# Changing a minibinder against a polyketide cyclase family protein

This site posed a problem of mixed chemistry: a binder had to cover exposed aromatic and aliphatic side chains while accommodating the charges around them. The target was an Actinomycetota protein of the polyketide cyclase / dehydrase and lipid transport family.

Target sequence: MNSIQIADETYVAADAARVSAAVADRCSWRRWWPDLRLQVTEDRADKGIRWTVTGALTGTMEIWLEPSMDGVLLHYFLHAEPTGVAAWQLARMNLARMTHHRRVAGKKMAFEVKTVLERSRPIGVSPVT

Starting minibinder, 88 residues: MSKVEELILIVRKLIKEGIKSGKPDYKKTAKERAEPFEKLVKIYEIYKAGLAEDPEFTEKWLKQQLADEAEFLALLKGEEFDKELFLN

All structures and binding outcomes here were computed, not measured.

The binder's helix 3 ran from target Y11 and M69, past F111, to V104 and K107. Each trial changed the parent sequence, meaning the best design up to that point.

## Trial 1: W61->M and G78->H

W61->M with G78->H greatly loosened the predicted grip. Binder W61, in helix 3, had hydrogen-bonded to target Y11 and D70, while loop residue G78 grazed target H100. The variant could not be placed reliably, perhaps because methionine lacks tryptophan's ring and hydrogen-bond donor.

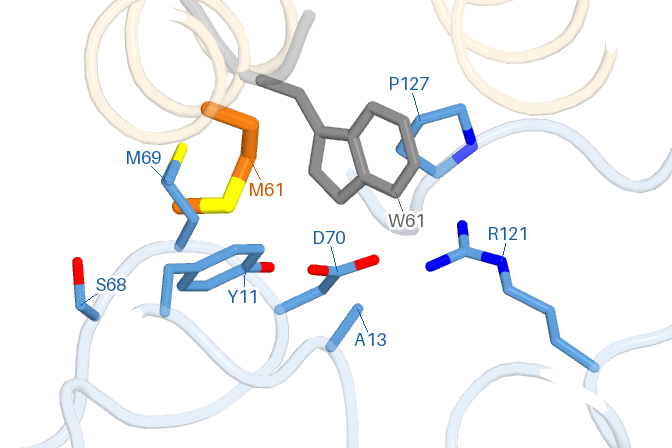
W61->M overlaid on the parent pose near target Y11 and D70, with the old side chain gray, the new orange and target residues blue. In every panel, a dashed line is a polar contact in that particular model; the text goes by what most predictions agree on, which may be fewer bonds.

## Trial 2: K16->E and Q64->A

The K16->E, Q64->A variant was predicted to bind more avidly, and became the parent sequence. Binder position 16, in helix 1, made no lasting contact in either form. In helix 3, alanine kept glutamine's contact with target Y11 but gave up M69. Helix 2 gained a salt bridge from E35 to target R119, and hydrogen bonds from K42 to the target backbone at R119 and R121. Neither change's own contacts explained the improvement.

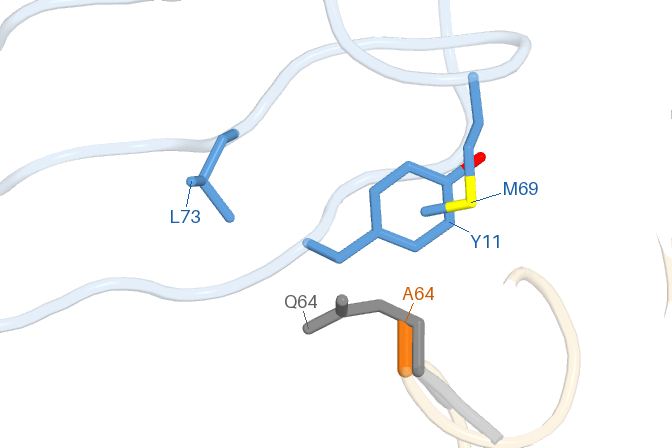
Q64->A beside target Y11, M69 and L73.

## Trial 3: Q65->R and L75->Y

Q65->R and L75->Y, both in helix 3, made modelled binding much worse. Binder Q65 had hydrogen-bonded to target K114 and E118; arginine instead brought a like charge near K114. Binder L75 had nestled against target H100, R103, V104 and K107, whereas tyrosine met K108 and F111 in a shifted pose.

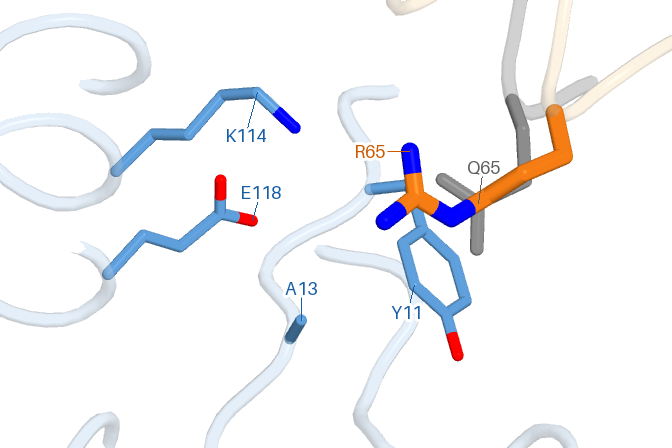
Q65->R near target K114 and E118, with the parent overlaid on the new pose.

## Trial 4: D68->L and E69->V

D68->L with E69->V gave a far poorer predicted binder, with no dependable placement. In helix 3, D68 had formed a hydrogen bond to the backbone of target Y11 and a salt bridge to K114, while binder E69 rested on target F111. Leucine can make neither polar bond, a plausible cost.

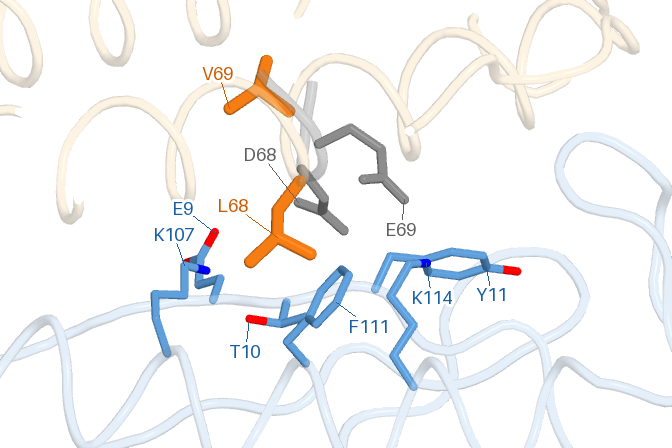
D68->L and E69->V near target Y11, F111 and K114.

## Trial 5: K42->R and A49->K

With K42->R and A49->K in helix 2, the computed grip was essentially unchanged, and the parent sequence stayed. Arginine, also a donor, preserved the hydrogen bonds to the target backbone at R119 and R121. Lysine lay against target G124 and S126, as alanine had.

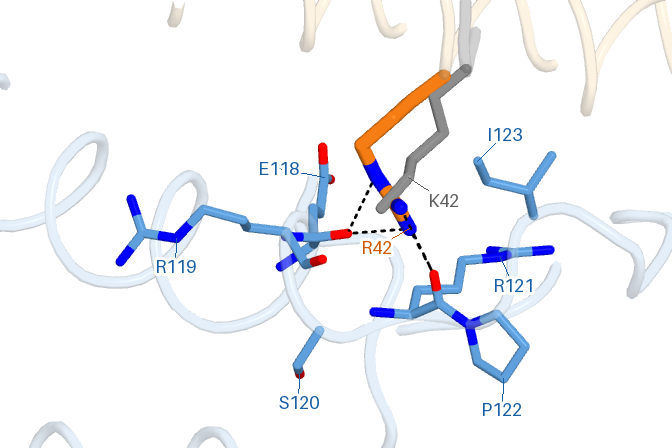
K42->R beside target R119, R121 and I123.

## Trial 6: W61->K and D68->L

The W61->K, D68->L variant was expected to bind far less avidly than the parent sequence. Its position on the target was uncertain. Both original side chains had hydrogen-bonded to target Y11, so the pair probably removed neighbouring anchors.

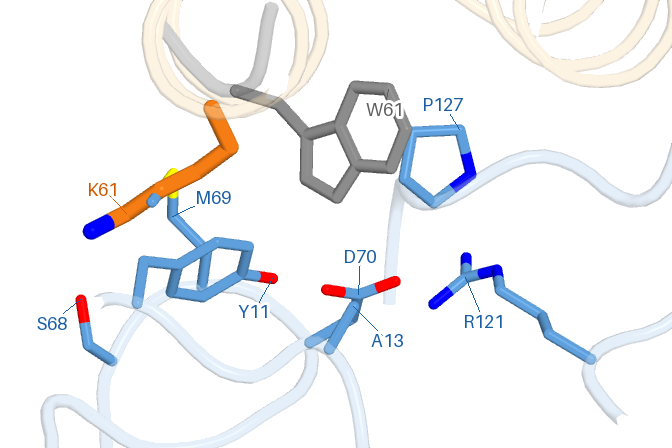
W61->K overlaid on the parent pose near target Y11, M69 and D70.

## Trial 7: Q65->I and L75->Y

Q65->I and L75->Y sharply weakened predicted binding and left no trustworthy pose. Isoleucine cannot reproduce glutamine's hydrogen bonds to target K114 and E118, and tyrosine may have fitted poorly beside target V104. Because L75->Y also appeared in trial 3, it could have caused both losses.

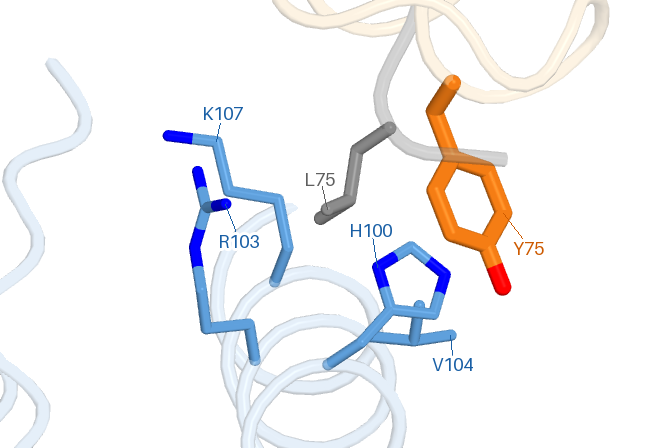
L75->Y overlaid on the parent pose near target H100, R103, V104 and K107.

## Trial 8: L76->Y and G78->L

L76->Y with G78->L produced a much worse binder in the prediction. Binder L76, in helix 3, had brushed target V104 and K108; tyrosine held no consistent contact. The new loop leucine settled against target H100, but the binder shifted and lost its E35 and K42 bonds. An added contact evidently did not guarantee a better interface.

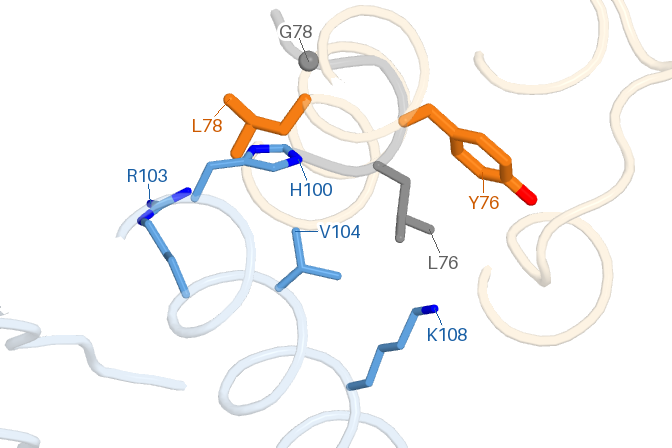
G78->L and L76->Y near target H100, V104 and K108.

## Trial 9: E35->R and V41->I

E35->R and V41->I, in helix 2, loosened the modelled grip considerably. The charge reversal replaced a salt bridge to target R119 with a like-charge pairing, which may have driven the accompanying shift in pose. Isoleucine lost valine's faint contact with target I123.

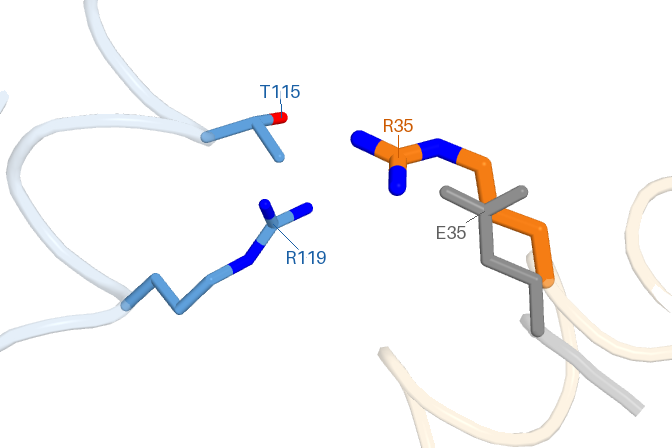
E35->R near target T115 and R119, with the parent overlaid on the new pose.

## Trial 10: V41->E and Q65->E

The V41->E, Q65->E variant was predicted to bind much less avidly, and its placement was unresolved. Binder V41 had only skimmed target I123. At binder position 65, glutamate kept glutamine's shape but lacked its donor group, and probably repelled target E118.

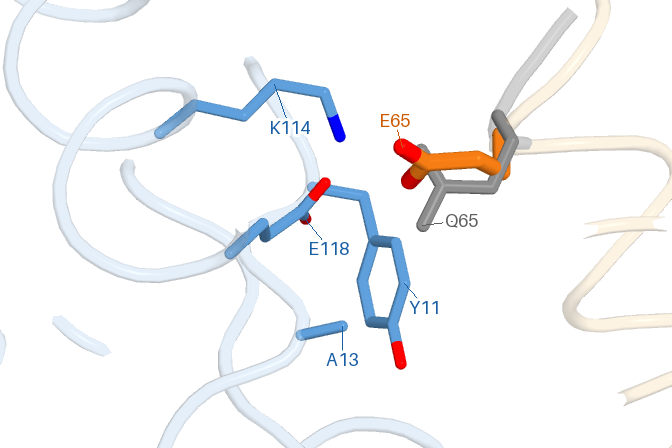
Q65->E overlaid on the parent pose near target Y11, K114 and E118.

## Trial 11: F72->G and G78->L

F72->G and G78->L made computed binding far worse, with no reliable arrangement of the complex. Binder F72, in helix 3, had lain against target K107, K108 and F111. Glycine removed that ring and may have destabilized the helix, although the loop change near target H100 could also have contributed.

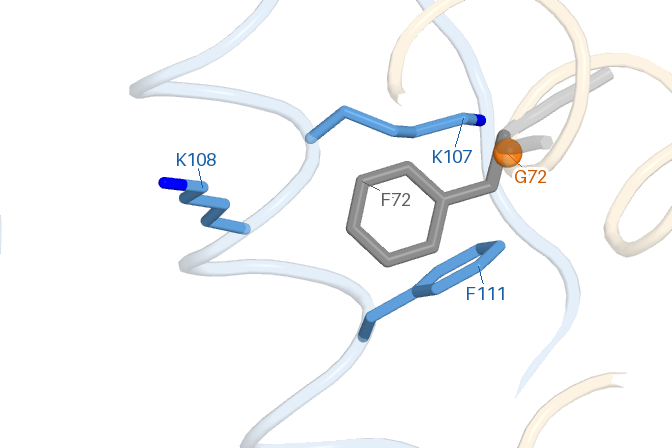
F72->G beside target K107, K108 and F111.

## Trial 12: K42->Y and E45->G

K42->Y with E45->G was predicted to be roughly neutral and was not carried forward. Tyrosine touched target R119 and I123 without lysine's backbone hydrogen bonds, glycine reduced contact with I123, and binder E35 lost its salt bridge. These helix 2 bonds therefore seemed dispensable.

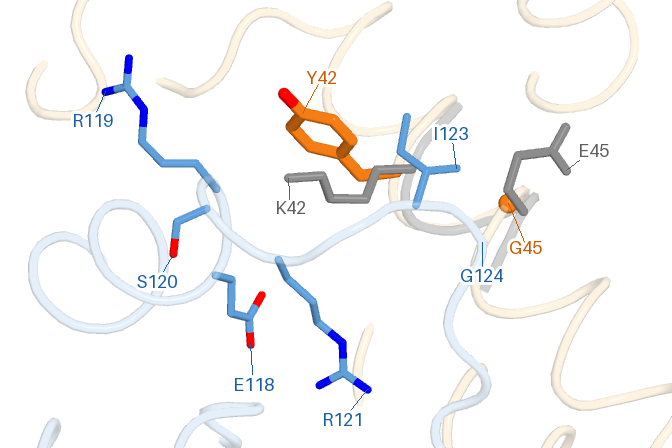
K42->Y and E45->G near target R119, R121 and I123.

## Trial 13: E45->F and L75->N

E45->F with L75->N slackened the predicted grip severely, leaving the pose in doubt. Binder E45 had leaned on target I123, where phenylalanine may have been too bulky. Polar asparagine was probably a poor substitute for leucine against target V104 and the hydrocarbon stems of R103 and K107.

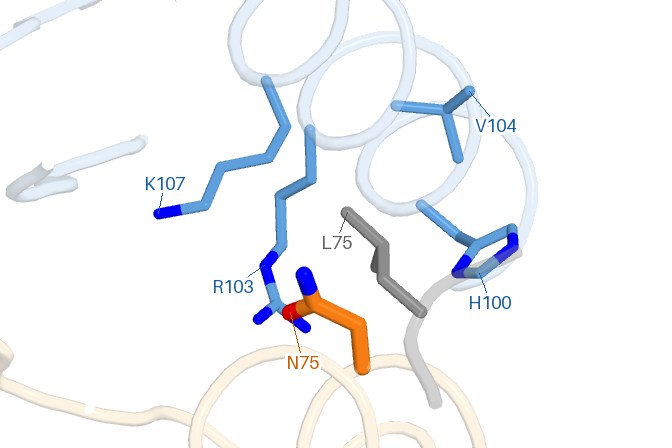
L75->N overlaid on the parent pose near target R103, V104 and K107.

## Trial 14: G50->I and F72->R

The G50->I, F72->R variant was expected to bind far more weakly than the parent sequence. Binder loop residue G50 had lightly touched target S126, P127 and V128; isoleucine found no stable contact. Arginine still reached target K107 and F111 in a shifted pose, but its charge probably suited this lysine-rich patch poorly.

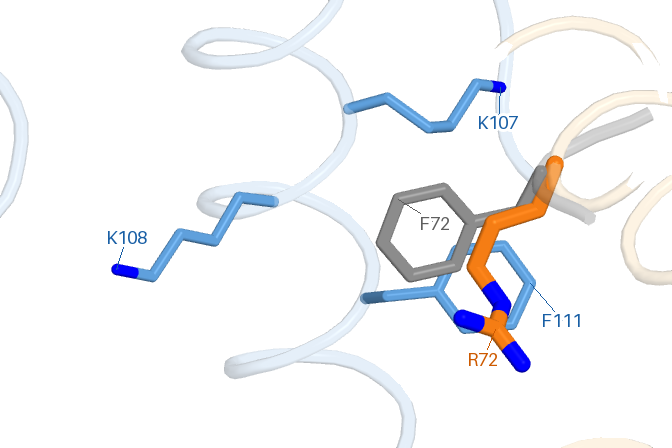
F72->R beside target K107, K108 and F111.

## Trial 15: E69->A and E71->R

E69->A and E71->R, in helix 3, greatly worsened modelled binding. Alanine lost the contact with target F111. Binder E71 had formed a salt bridge with target K107, despite lying near target D8; arginine instead paired with target D70 in a different pose, suggesting that the original arrangement was no longer favored.

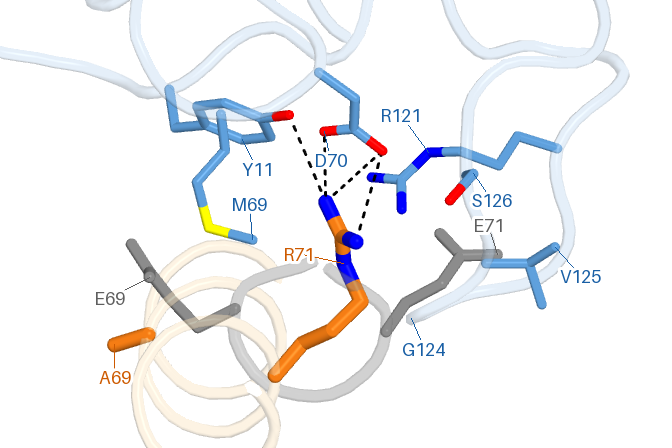
E71->R and E69->A with target D70, R121 and G124, with the parent overlaid on the new pose.

## Trial 16: P36->V and F72->Y

P36->V with F72->Y gave a far better predicted binder, which became the parent sequence. Tyrosine retained phenylalanine's contacts with target K107, K108 and F111. Binder position 36 had no persistent contact before or after, but replacing proline may have let helix 2 settle differently. That helix lost its E35 and K42 bonds, while its D25 formed a salt bridge with target K108 and its R33 met target F111 and hydrogen-bonded to T115. Neither change was tested alone, so the credit could not be divided.

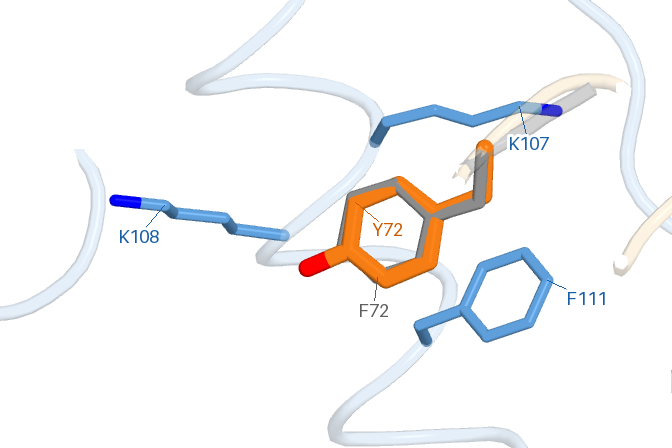
F72->Y beside target K107, K108 and F111.

## The design with K16->E, P36->V, Q64->A and F72->Y

The best design combined the changes of trials 2 and 16, and was predicted to bind far better than the starting minibinder.

Final sequence: MSKVEELILIVRKLIEEGIKSGKPDYKKTAKERAEVFEKLVKIYEIYKAGLAEDPEFTEKWLKAQLADEAEYLALLKGEEFDKELFLN

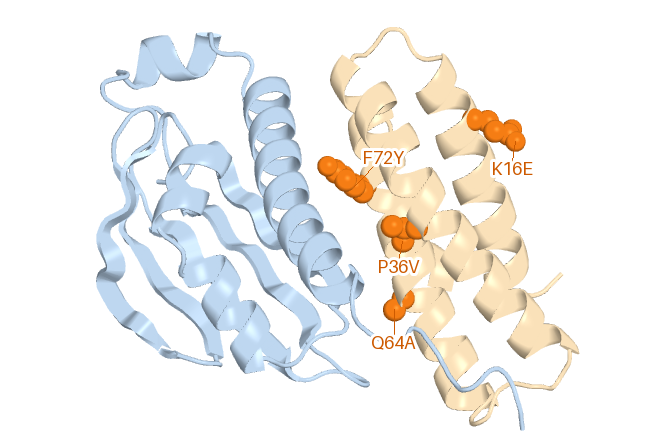
The final complex, with the target pale blue, the binder pale orange and side chains that differ from the start as orange spheres.

## What the target wanted

The predictions favored an interface carried by binder helix 3. Around target Y11, they favored tryptophan at 61, a neutral amide at 65 between target K114 and E118, and aspartate at 68 to bond with the target backbone; alanine sufficed at 64. Along the target's basic helix, they favored glutamates at 69 and 71, an aromatic ring at 72 against target F111, and leucine at 75 against target V104. In the best design, binder D25 and R33 added support from helix 2, while positions 42 and 49 had appeared tolerant in an earlier parent.

The predictions disfavored variants that stripped helix 3 of its rings or hydrogen bonds, made position 75 bulkier or polar, or introduced like charges beside target K114, E118 or R119. Since every trial paired two changes, these preferences for single positions remained inferences.